# Mutating a nanobody against a Bacteroidota response regulatory domain

Target, a response regulatory domain-containing protein from Bacteroidota (possibly one domain of it): MNARKKILVVDDNSIHLFLIQSILLDKNYDVTVADHPQKAVELVKQNEYHLIILDIMMPDMDGFQFLDFKNTLELNKNTPVIIVSAKTDSWSIKSAFDKGASDYITKPIENEIVVRKVRDILRKH

Starting nanobody: QVQLVESGGGLVQAGGSLRLSCAASGFTFSEVYSYWYRQAPGKEREWVAAISPKEGLTEYADSVKGRFTISRDNAKNTVYLQMNSLKPEDTAVYYCYVNDLRPYWGQGTQVTVSA

Here is the predicted structure of the unmutated complex.
Amino acid sequence: MNARKKILVVDDNSIHLFLIQSILLDKNYDVTVADHPQKAVELVKQNEYHLIILDIMMPDMDGFQFLDFKNTLELNKNTPVIIVSAKTDSWSIKSAFDKGASDYITKPIENEIVVRKVRDILRKH
Amino acid sequence: QVQLVESGGGLVQAGGSLRLSCAASGFTFSEVYSYWYRQAPGKEREWVAAISPKEGLTEYADSVKGRFTISRDNAKNTVYLQMNSLKPEDTAVYYCYVNDLRPYWGQGTQVTVSA
Repeated sequence: MNARKKILVVDDNSIHLFLIQSILLDKNYDVTVADHPQKAVELVKQNEYHLIILDIMMPDMDGFQFLDFKNTLELNKNTPVIIVSAKTDSWSIKSAFDKGASDYITKPIENEIVVRKVRDILRKH
Repeated sequence: QVQLVESGGGLVQAGGSLRLSCAASGFTFSEVYSYWYRQAPGKEREWVAAISPKEGLTEYADSVKGRFTISRDNAKNTVYLQMNSLKPEDTAVYYCYVNDLRPYWGQGTQVTVSA
């Protein structure tokens, strides 16, 4: 329990990616980032993570397709996923959970929400 | 082969300044996220500052915000940490760090801030 939790953040928006990683780095998590889907795929094939934070709206890969791929891998099939999305309606949120998300963060990115949701999910898993 | 070499550490009185350098070989700093970390005796290694590839966006740990500045010189393939208004609690070994498919750490440079 003294080892830092490893978090992968996947987002093609460089500003959001840098913001999320900086919030988590300041809380002493071990953070890896992927700014395109090919990098994210290679990382999850070779490394086990305690949490993946995933923007669903990437132009080259549907985030739900990435989630499905991750679930085929021995290393990361049980790794919880927090979805990041601009959609705030209850149907979009429910749909994300139905598709296997463990939690959901709505944009705009807020420090306190990111910190709380990450802490809470890592405590349960 | 990737190498990261830190330099510029030393002994300084509280309120003083130091500038750390991290020279790289085997990759180009403008293409990767780069970070400074530090580790005080008996404490966990902690993040200090980050700079993004290409755009050069910067972020800082709350404990150093307003006092430290990370920067990059692409012509020299070097990342810097300018440390101003140093305090005894800034005493630590400072590490340069890069993570692109795998982590790479420098060997560290000691910074000691006397009261």

The site centred on a helical stretch of the target, from Ser14 to Asp26, which displayed Leu17, Phe18, Gln21 and Leu25. Nearby lay a strand carrying Thr32 and Val33, and another helix bearing Lys39 and Leu43. The nanobody met the first helix mainly with its CDR1 and CDR2 loops, and reached the second with CDR3. Numbering runs sequentially along each chain rather than by an antibody scheme.

All structures and binding outcomes here were predicted by computer, not measured. Each variant was made from, and compared with, the best design so far, called the parent.

## Asp100→Ser

With Asp100→Ser in CDR3, the binder's predicted affinity fell sharply. Asp100 had formed a salt bridge with target Lys39, and the variant could not be placed reliably on the target. Serine is shorter and uncharged, so loss of that ion pair was the likely cause.

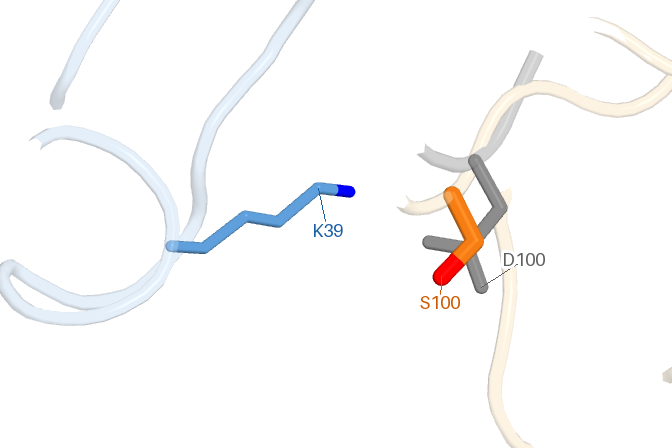
Asp100→Ser beside target Lys39, with the old side chain in gray, the new one in orange and target residues in blue. The close-ups each come from a single predicted structure, whose polar contacts are dashed; some don't hold up in repeat predictions, and the text doesn't count them.

## Thr58→Arg and Leu101→Phe

The variant combining Thr58→Arg and Leu101→Phe was predicted to bind far more weakly than the parent. Thr58 in CDR2 had only grazed target Phe18, while Leu101 in CDR3 had rested against target Glu42 and Leu43. No dependable binding arrangement emerged. Both mutations added bulk and one added charge, so either could have been responsible.

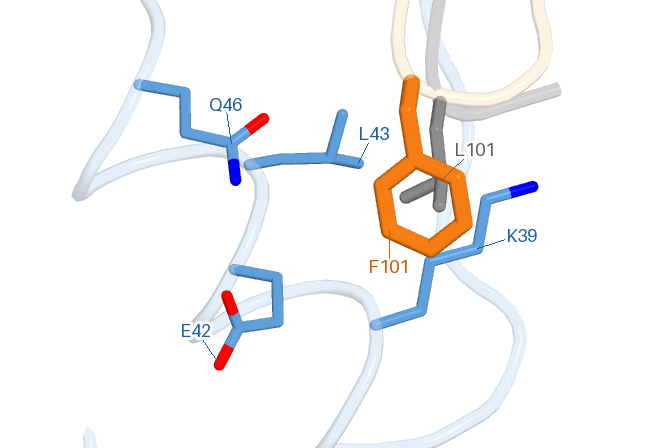
Leu101→Phe with target Lys39, Glu42, Leu43 and Gln46.

## Tyr33→Trp and Asn99→Ser

For Tyr33→Trp with Asn99→Ser, modelled binding deteriorated greatly. Tyr33 in CDR1 had nestled among target Leu17, Phe18, Gln21 and Val33, and Asn99 in CDR3 had hydrogen-bonded to target Thr32. The variant's position was uncertain. Tryptophan may have been too large or serine too short, but their effects could not be separated.

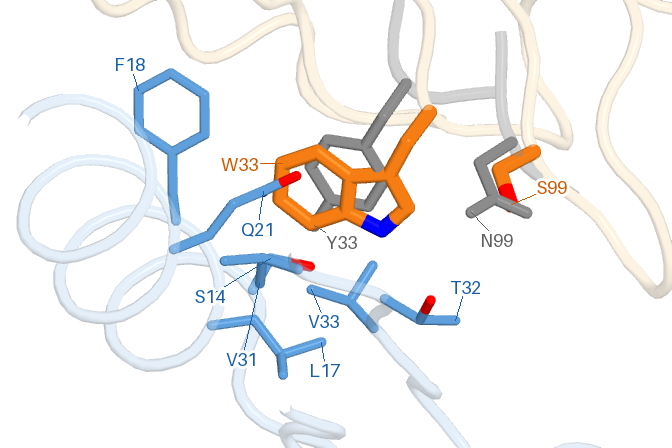
Tyr33→Trp and Asn99→Ser with target Leu17, Phe18, Gln21, Thr32 and Val33.

## Ile51→Phe

When the binder carried Ile51→Phe in CDR2, its predicted affinity rose, and this variant became the parent. Both side chains merely brushed target Phe18, so direct contact did not explain the gain. Elsewhere, framework Asp62 acquired a backbone hydrogen bond with target Asp26. The ring may have subtly changed how the nanobody was seated.

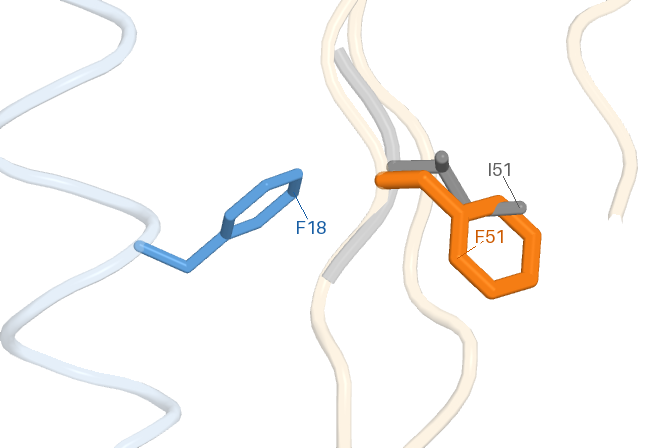
Ile51→Phe near target Phe18.

## Leu101→Pro

The Leu101→Pro variant was predicted to bind about as strongly as the parent and was not adopted. In this parent, Leu101 lay against target Lys39, whereas proline made no consistent contact. The leucine's packing therefore seemed to contribute little.

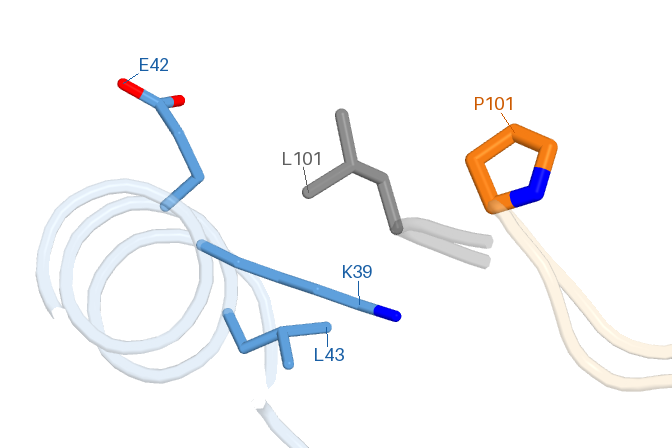
Leu101→Pro with target Lys39, Glu42 and Leu43.

## Phe51→Trp

For Phe51→Trp, computed binding declined. Like phenylalanine, tryptophan scarcely reached target Phe18, so the contacts offered no explanation. Since phenylalanine outperformed both isoleucine and tryptophan, this position may have called for a particular size and shape within the nanobody itself.

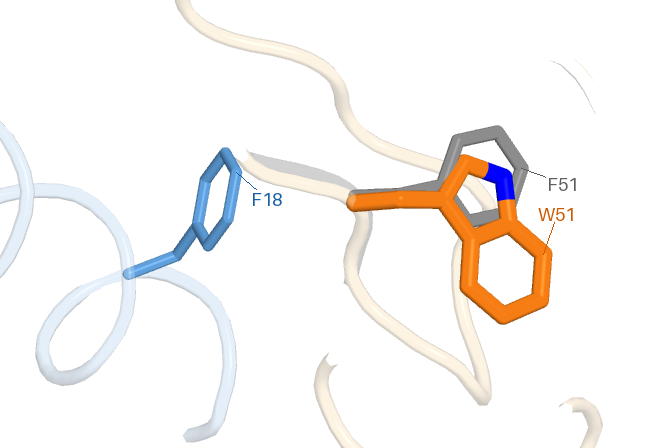
Phe51→Trp near target Phe18.

## Tyr33→Trp and Asn99→Ser

When Tyr33→Trp and Asn99→Ser were introduced into the Phe51 parent, predicted affinity again dropped steeply. Here Tyr33 also hydrogen-bonded to the backbone of target Ser14, and Asn99 had a backbone hydrogen bond with target Lys39. Tryptophan lacks tyrosine's hydroxyl, which offered another possible reason why no convincing complex emerged, although the mutations remained confounded.

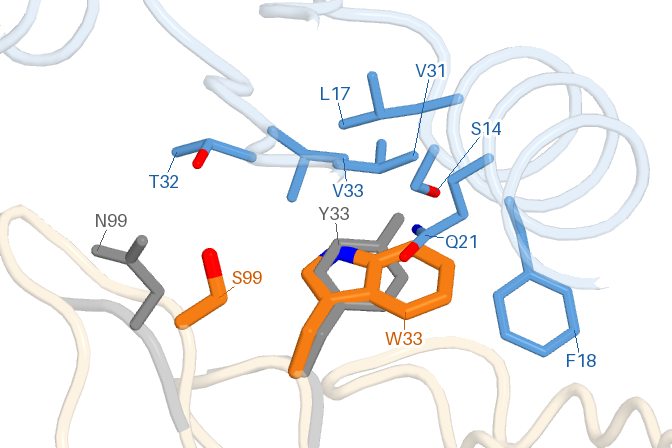
Tyr33→Trp and Asn99→Ser laid onto the earlier design's pose, with target Ser14, Leu17, Phe18, Gln21, Thr32 and Val33.

## Asn99→Thr

The Asn99→Thr variant was expected to bind about as well as the parent, which was kept. Threonine gave up the hydrogen bonds with target Thr32 and Lys39, retaining only a glancing contact with the lysine. Those bonds thus appeared dispensable, which cast some suspicion on Trp33 in the earlier pair.

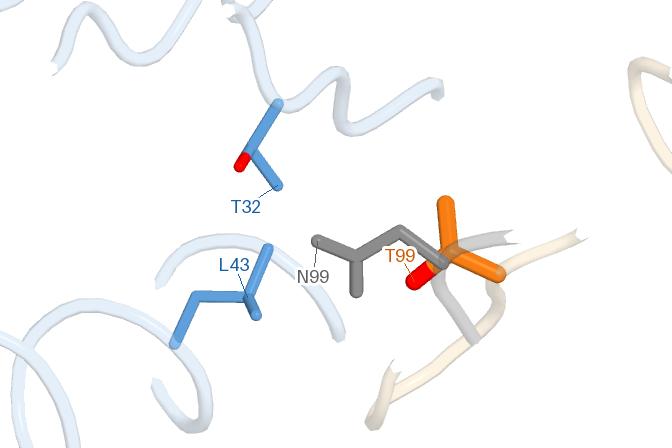
Asn99→Thr with target Thr32 and Leu43.

## Asn99→Asp

For Asn99→Asp, predicted binding deteriorated severely. The asparagine's bonds with target Thr32 and Lys39 gave way to an ill-defined complex. Because threonine had shed the same bonds harmlessly, the new charge was the likelier problem. Aspartate closely resembles asparagine in shape, but a carboxylate is costly to shield from water.

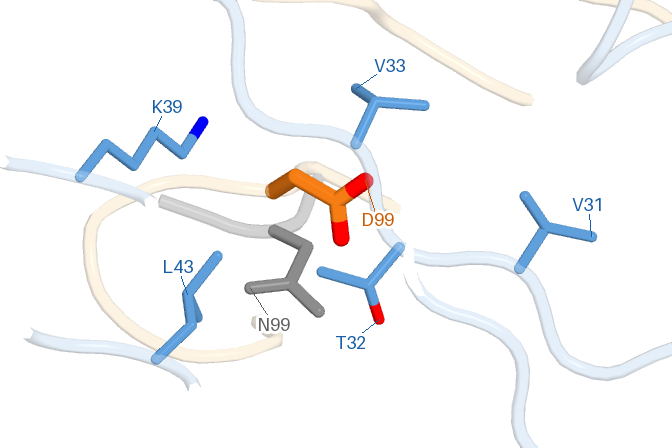
Asn99→Asp laid onto the earlier design's pose, with target Val31, Thr32, Val33, Lys39 and Leu43.

## Tyr35→Met

With Tyr35→Met in CDR1, computed affinity fell a long way. Tyr35 had hydrogen-bonded to target Gln21 and packed against both that residue and Leu25. The variant had no trustworthy placement. Methionine is hydrophobic, but it lacks the rigid ring and hydroxyl that probably let tyrosine do both jobs.

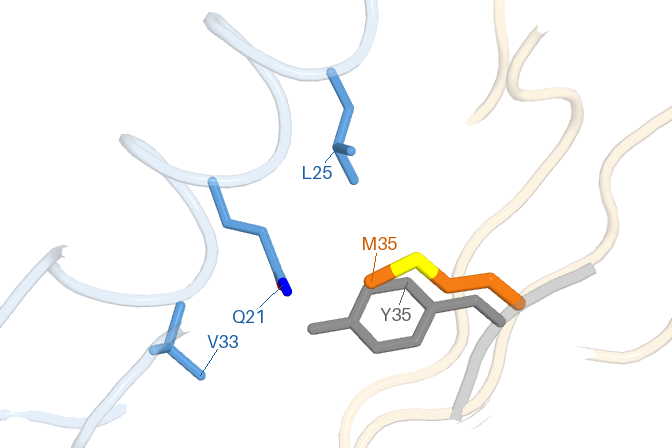
Tyr35→Met with target Gln21, Leu25 and Val33.

## Glu55→Ser

The Glu55→Ser variant was predicted to bind much more weakly than the parent. Glu55 in CDR2 had hydrogen-bonded to target Ser14, and without it the binding arrangement became uncertain. Serine can also form hydrogen bonds, but presumably lacked the reach or charge needed here.

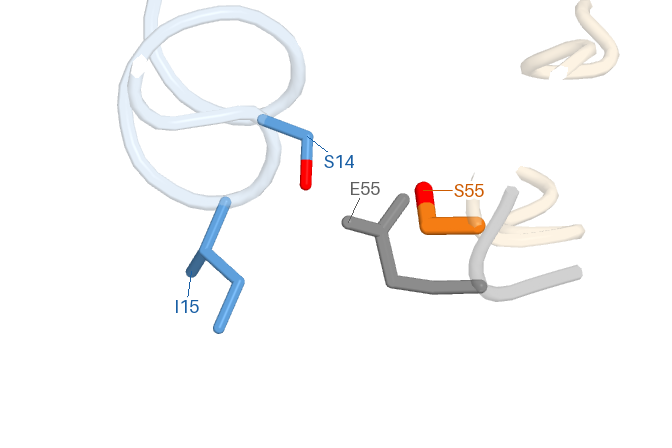
Glu55→Ser with target Ser14 and Ile15.

## Tyr35→His and Ala50→Leu

For Tyr35→His with Ala50→Leu, modelled binding worsened greatly. Histidine still touched target Leu25 but lost the hydrogen bond to Gln21. In CDR2, Leu50 extended alanine's contact with target Phe18 to Gln21 and Leu25.

Meanwhile, binder Tyr33 lost target Leu17, framework Glu44 lost a salt bridge with target Arg4, and the bond from binder Asp62 to target Asp26 disappeared. Extra local packing had perhaps come at the price of a shifted interface.

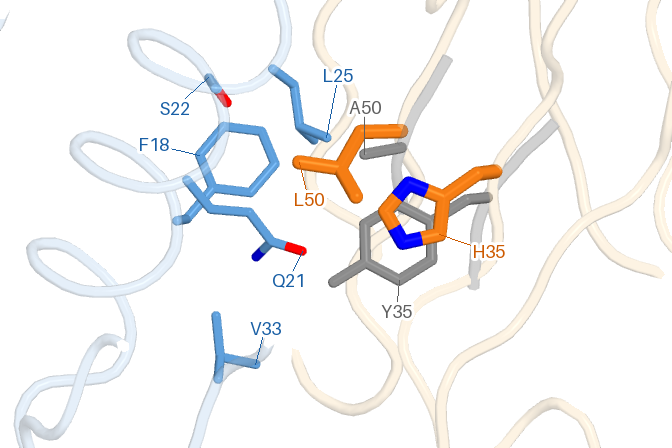
Tyr35→His and Ala50→Leu with target Phe18, Gln21, Ser22, Leu25 and Val33.

## Glu59→Ser and Pro103→Glu

When the binder carried Glu59→Ser and Pro103→Glu, its predicted affinity rose greatly, and this variant became the parent. Glu59 in CDR2 had leaned on target Phe18 and Ser22. Serine kept the Phe18 contact and hydrogen-bonded to Ser22, plausibly suiting this spot better than a long, charged side chain.

In CDR3, Pro103 had made no lasting contact, and its replacement lay near target Asp30, a like charge that should repel it. The contacts made Ser59 easier to rationalize, but the credit belonged to the pair.

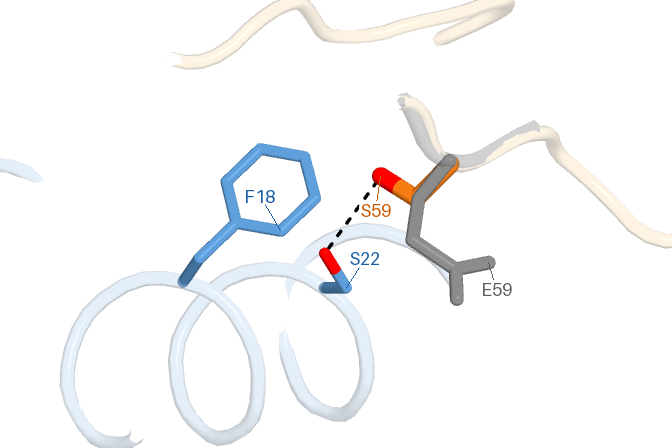
Glu59→Ser with target Phe18 and Ser22.

## Tyr35→Ile and Leu57→Thr

The variant with Tyr35→Ile and Leu57→Thr was predicted to bind far more weakly than the parent, and it could not be positioned with confidence. Isoleucine could not reproduce the tyrosine's hydrogen bond to target Gln21. In CDR2, threonine offered less hydrophobic surface than the leucine that had covered target Phe18. Either loss could have mattered.

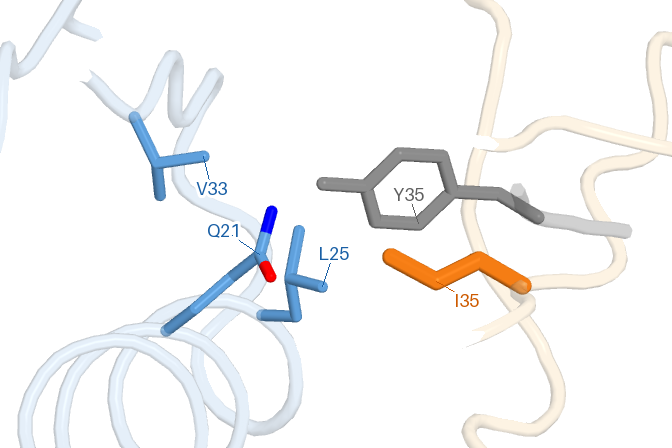
Tyr35→Ile with target Gln21, Leu25 and Val33.

## Ser59→Thr and Asp100→Gly

For Ser59→Thr with Asp100→Gly, computed binding deteriorated sharply. Threonine preserved the contact with target Phe18 and the hydrogen bond to Ser22. Glycine, however, lost both the salt bridge and the backbone hydrogen bond with target Lys39, and only skimmed Leu43.

Binder Asn99 gained a bond to the backbone of target Val31, but binder Glu44 lost target Met1 and Arg4. Given the earlier Asp100→Ser result, removing the aspartate was the more probable cause.

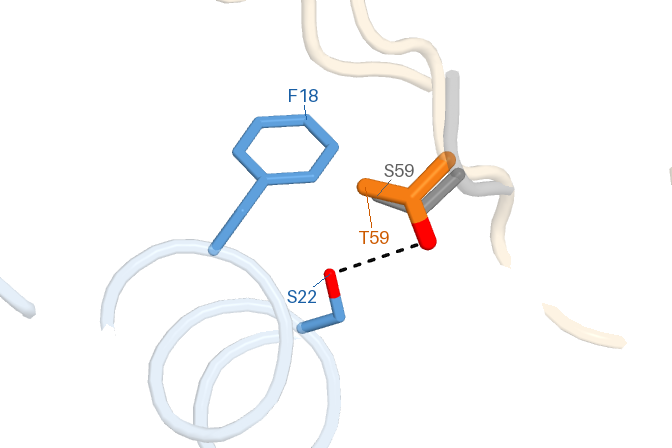
Ser59→Thr with target Phe18 and Ser22.

## Tyr35→Trp and Ala50→Arg

With Tyr35→Trp and Ala50→Arg, predicted affinity dropped steeply, and no reliable complex was obtained. Tyr35 had fitted against target Gln21 and Leu25, and Ala50 against target Phe18. Enlarging both may have crowded the helix face, while arginine also brought a charge to a largely nonpolar patch.

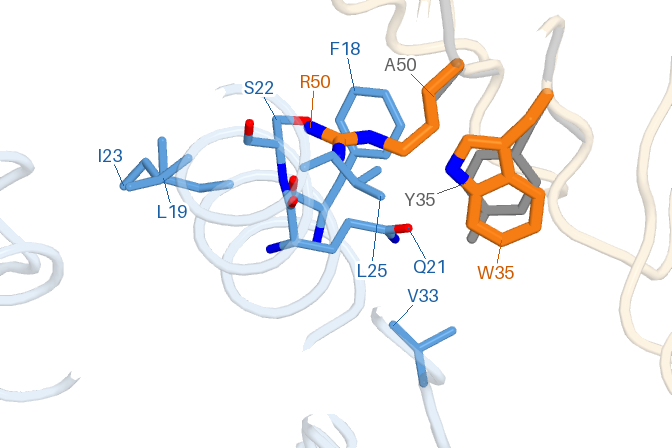
Tyr35→Trp and Ala50→Arg laid onto the earlier design's pose, with target Phe18, Gln21, Ser22, Leu25 and Val33.

## Glu55→Lys and Leu57→Ile

The variant combining Glu55→Lys and Leu57→Ile was expected to bind much more weakly than the parent. Lysine reversed the charge and lost the hydrogen bond to target Ser14. Isoleucine kept target Phe18 and added Ser14 and Ile15, and framework Trp47 gained target Ser22.

However, binder Tyr33 lost its packing with target Leu17 and Gln21, and binder Glu44 its salt bridge with target Arg4. The result echoed Glu55→Ser, although isoleucine may have contributed.

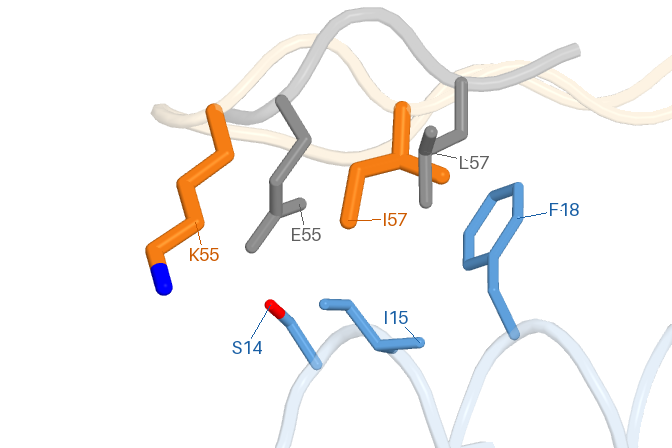
Leu57→Ile and Glu55→Lys with target Ser14, Ile15 and Phe18.

## Ser59→Glu and Glu103→Ser

For Ser59→Glu with Glu103→Ser, predicted binding worsened greatly. Glu59 touched target Phe18 and Ser22 without serine's hydrogen bond, and Ser103 made no stable contact. Binder Asn99 gained packing with target Thr32, but Tyr33, Glu44 and Asp62 lost interactions with target Gln21, Met1 and Asp26, respectively.

Removing the like charge near target Asp30 did not rescue the variant. This was consistent with a preference for Ser59, though it did not exclude a role for Glu103.

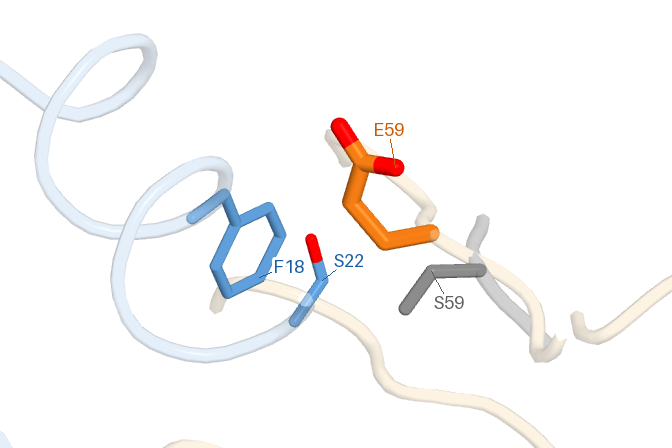
Ser59→Glu with target Phe18 and Ser22.

## What the predictions favor at this site

The best design carried Ile51→Phe, Glu59→Ser and Pro103→Glu. It was predicted to bind far better than the starting nanobody, with a confidently modelled interface.

Final sequence: QVQLVESGGGLVQAGGSLRLSCAASGFTFSEVYSYWYRQAPGKEREWVAAFSPKEGLTSYADSVKGRFTISRDNAKNTVYLQMNSLKPEDTAVYYCYVNDLREYWGQGTQVTVSA

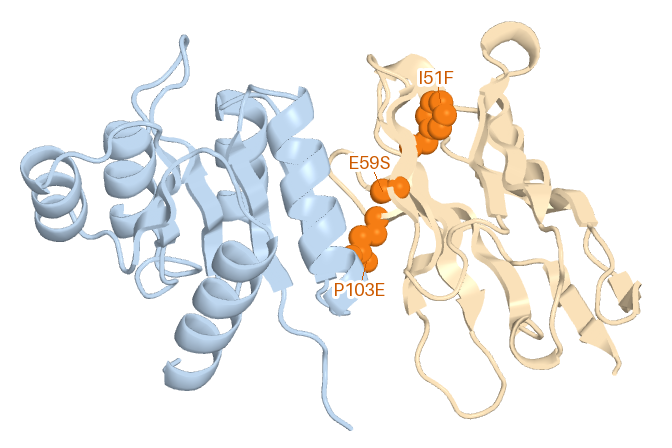
The final complex, with the target in pale blue, the binder in pale orange and the side chains that differ from the start as orange spheres.

The predictions favored a close fit around target Phe18, supplied by binder Tyr33, Ala50, Ser52, Leu57 and Ser59. Single mutations gave the clearest evidence for three binder anchors: Tyr35, with its ring and hydroxyl, at target Gln21 and Leu25; Glu55 reaching target Ser14; and Asp100 pairing with target Lys39. Phenylalanine was preferred at binder position 51 despite minimal contact, while the small, polar Ser59 and acidic Glu103 were supported only together.

Binder position 101 tolerated proline, and position 99 accepted neutral threonine but not aspartate. The predictions argued against replacing any of the three anchors and, less certainly because those mutations came in pairs, against larger side chains at binder positions 33 and 50.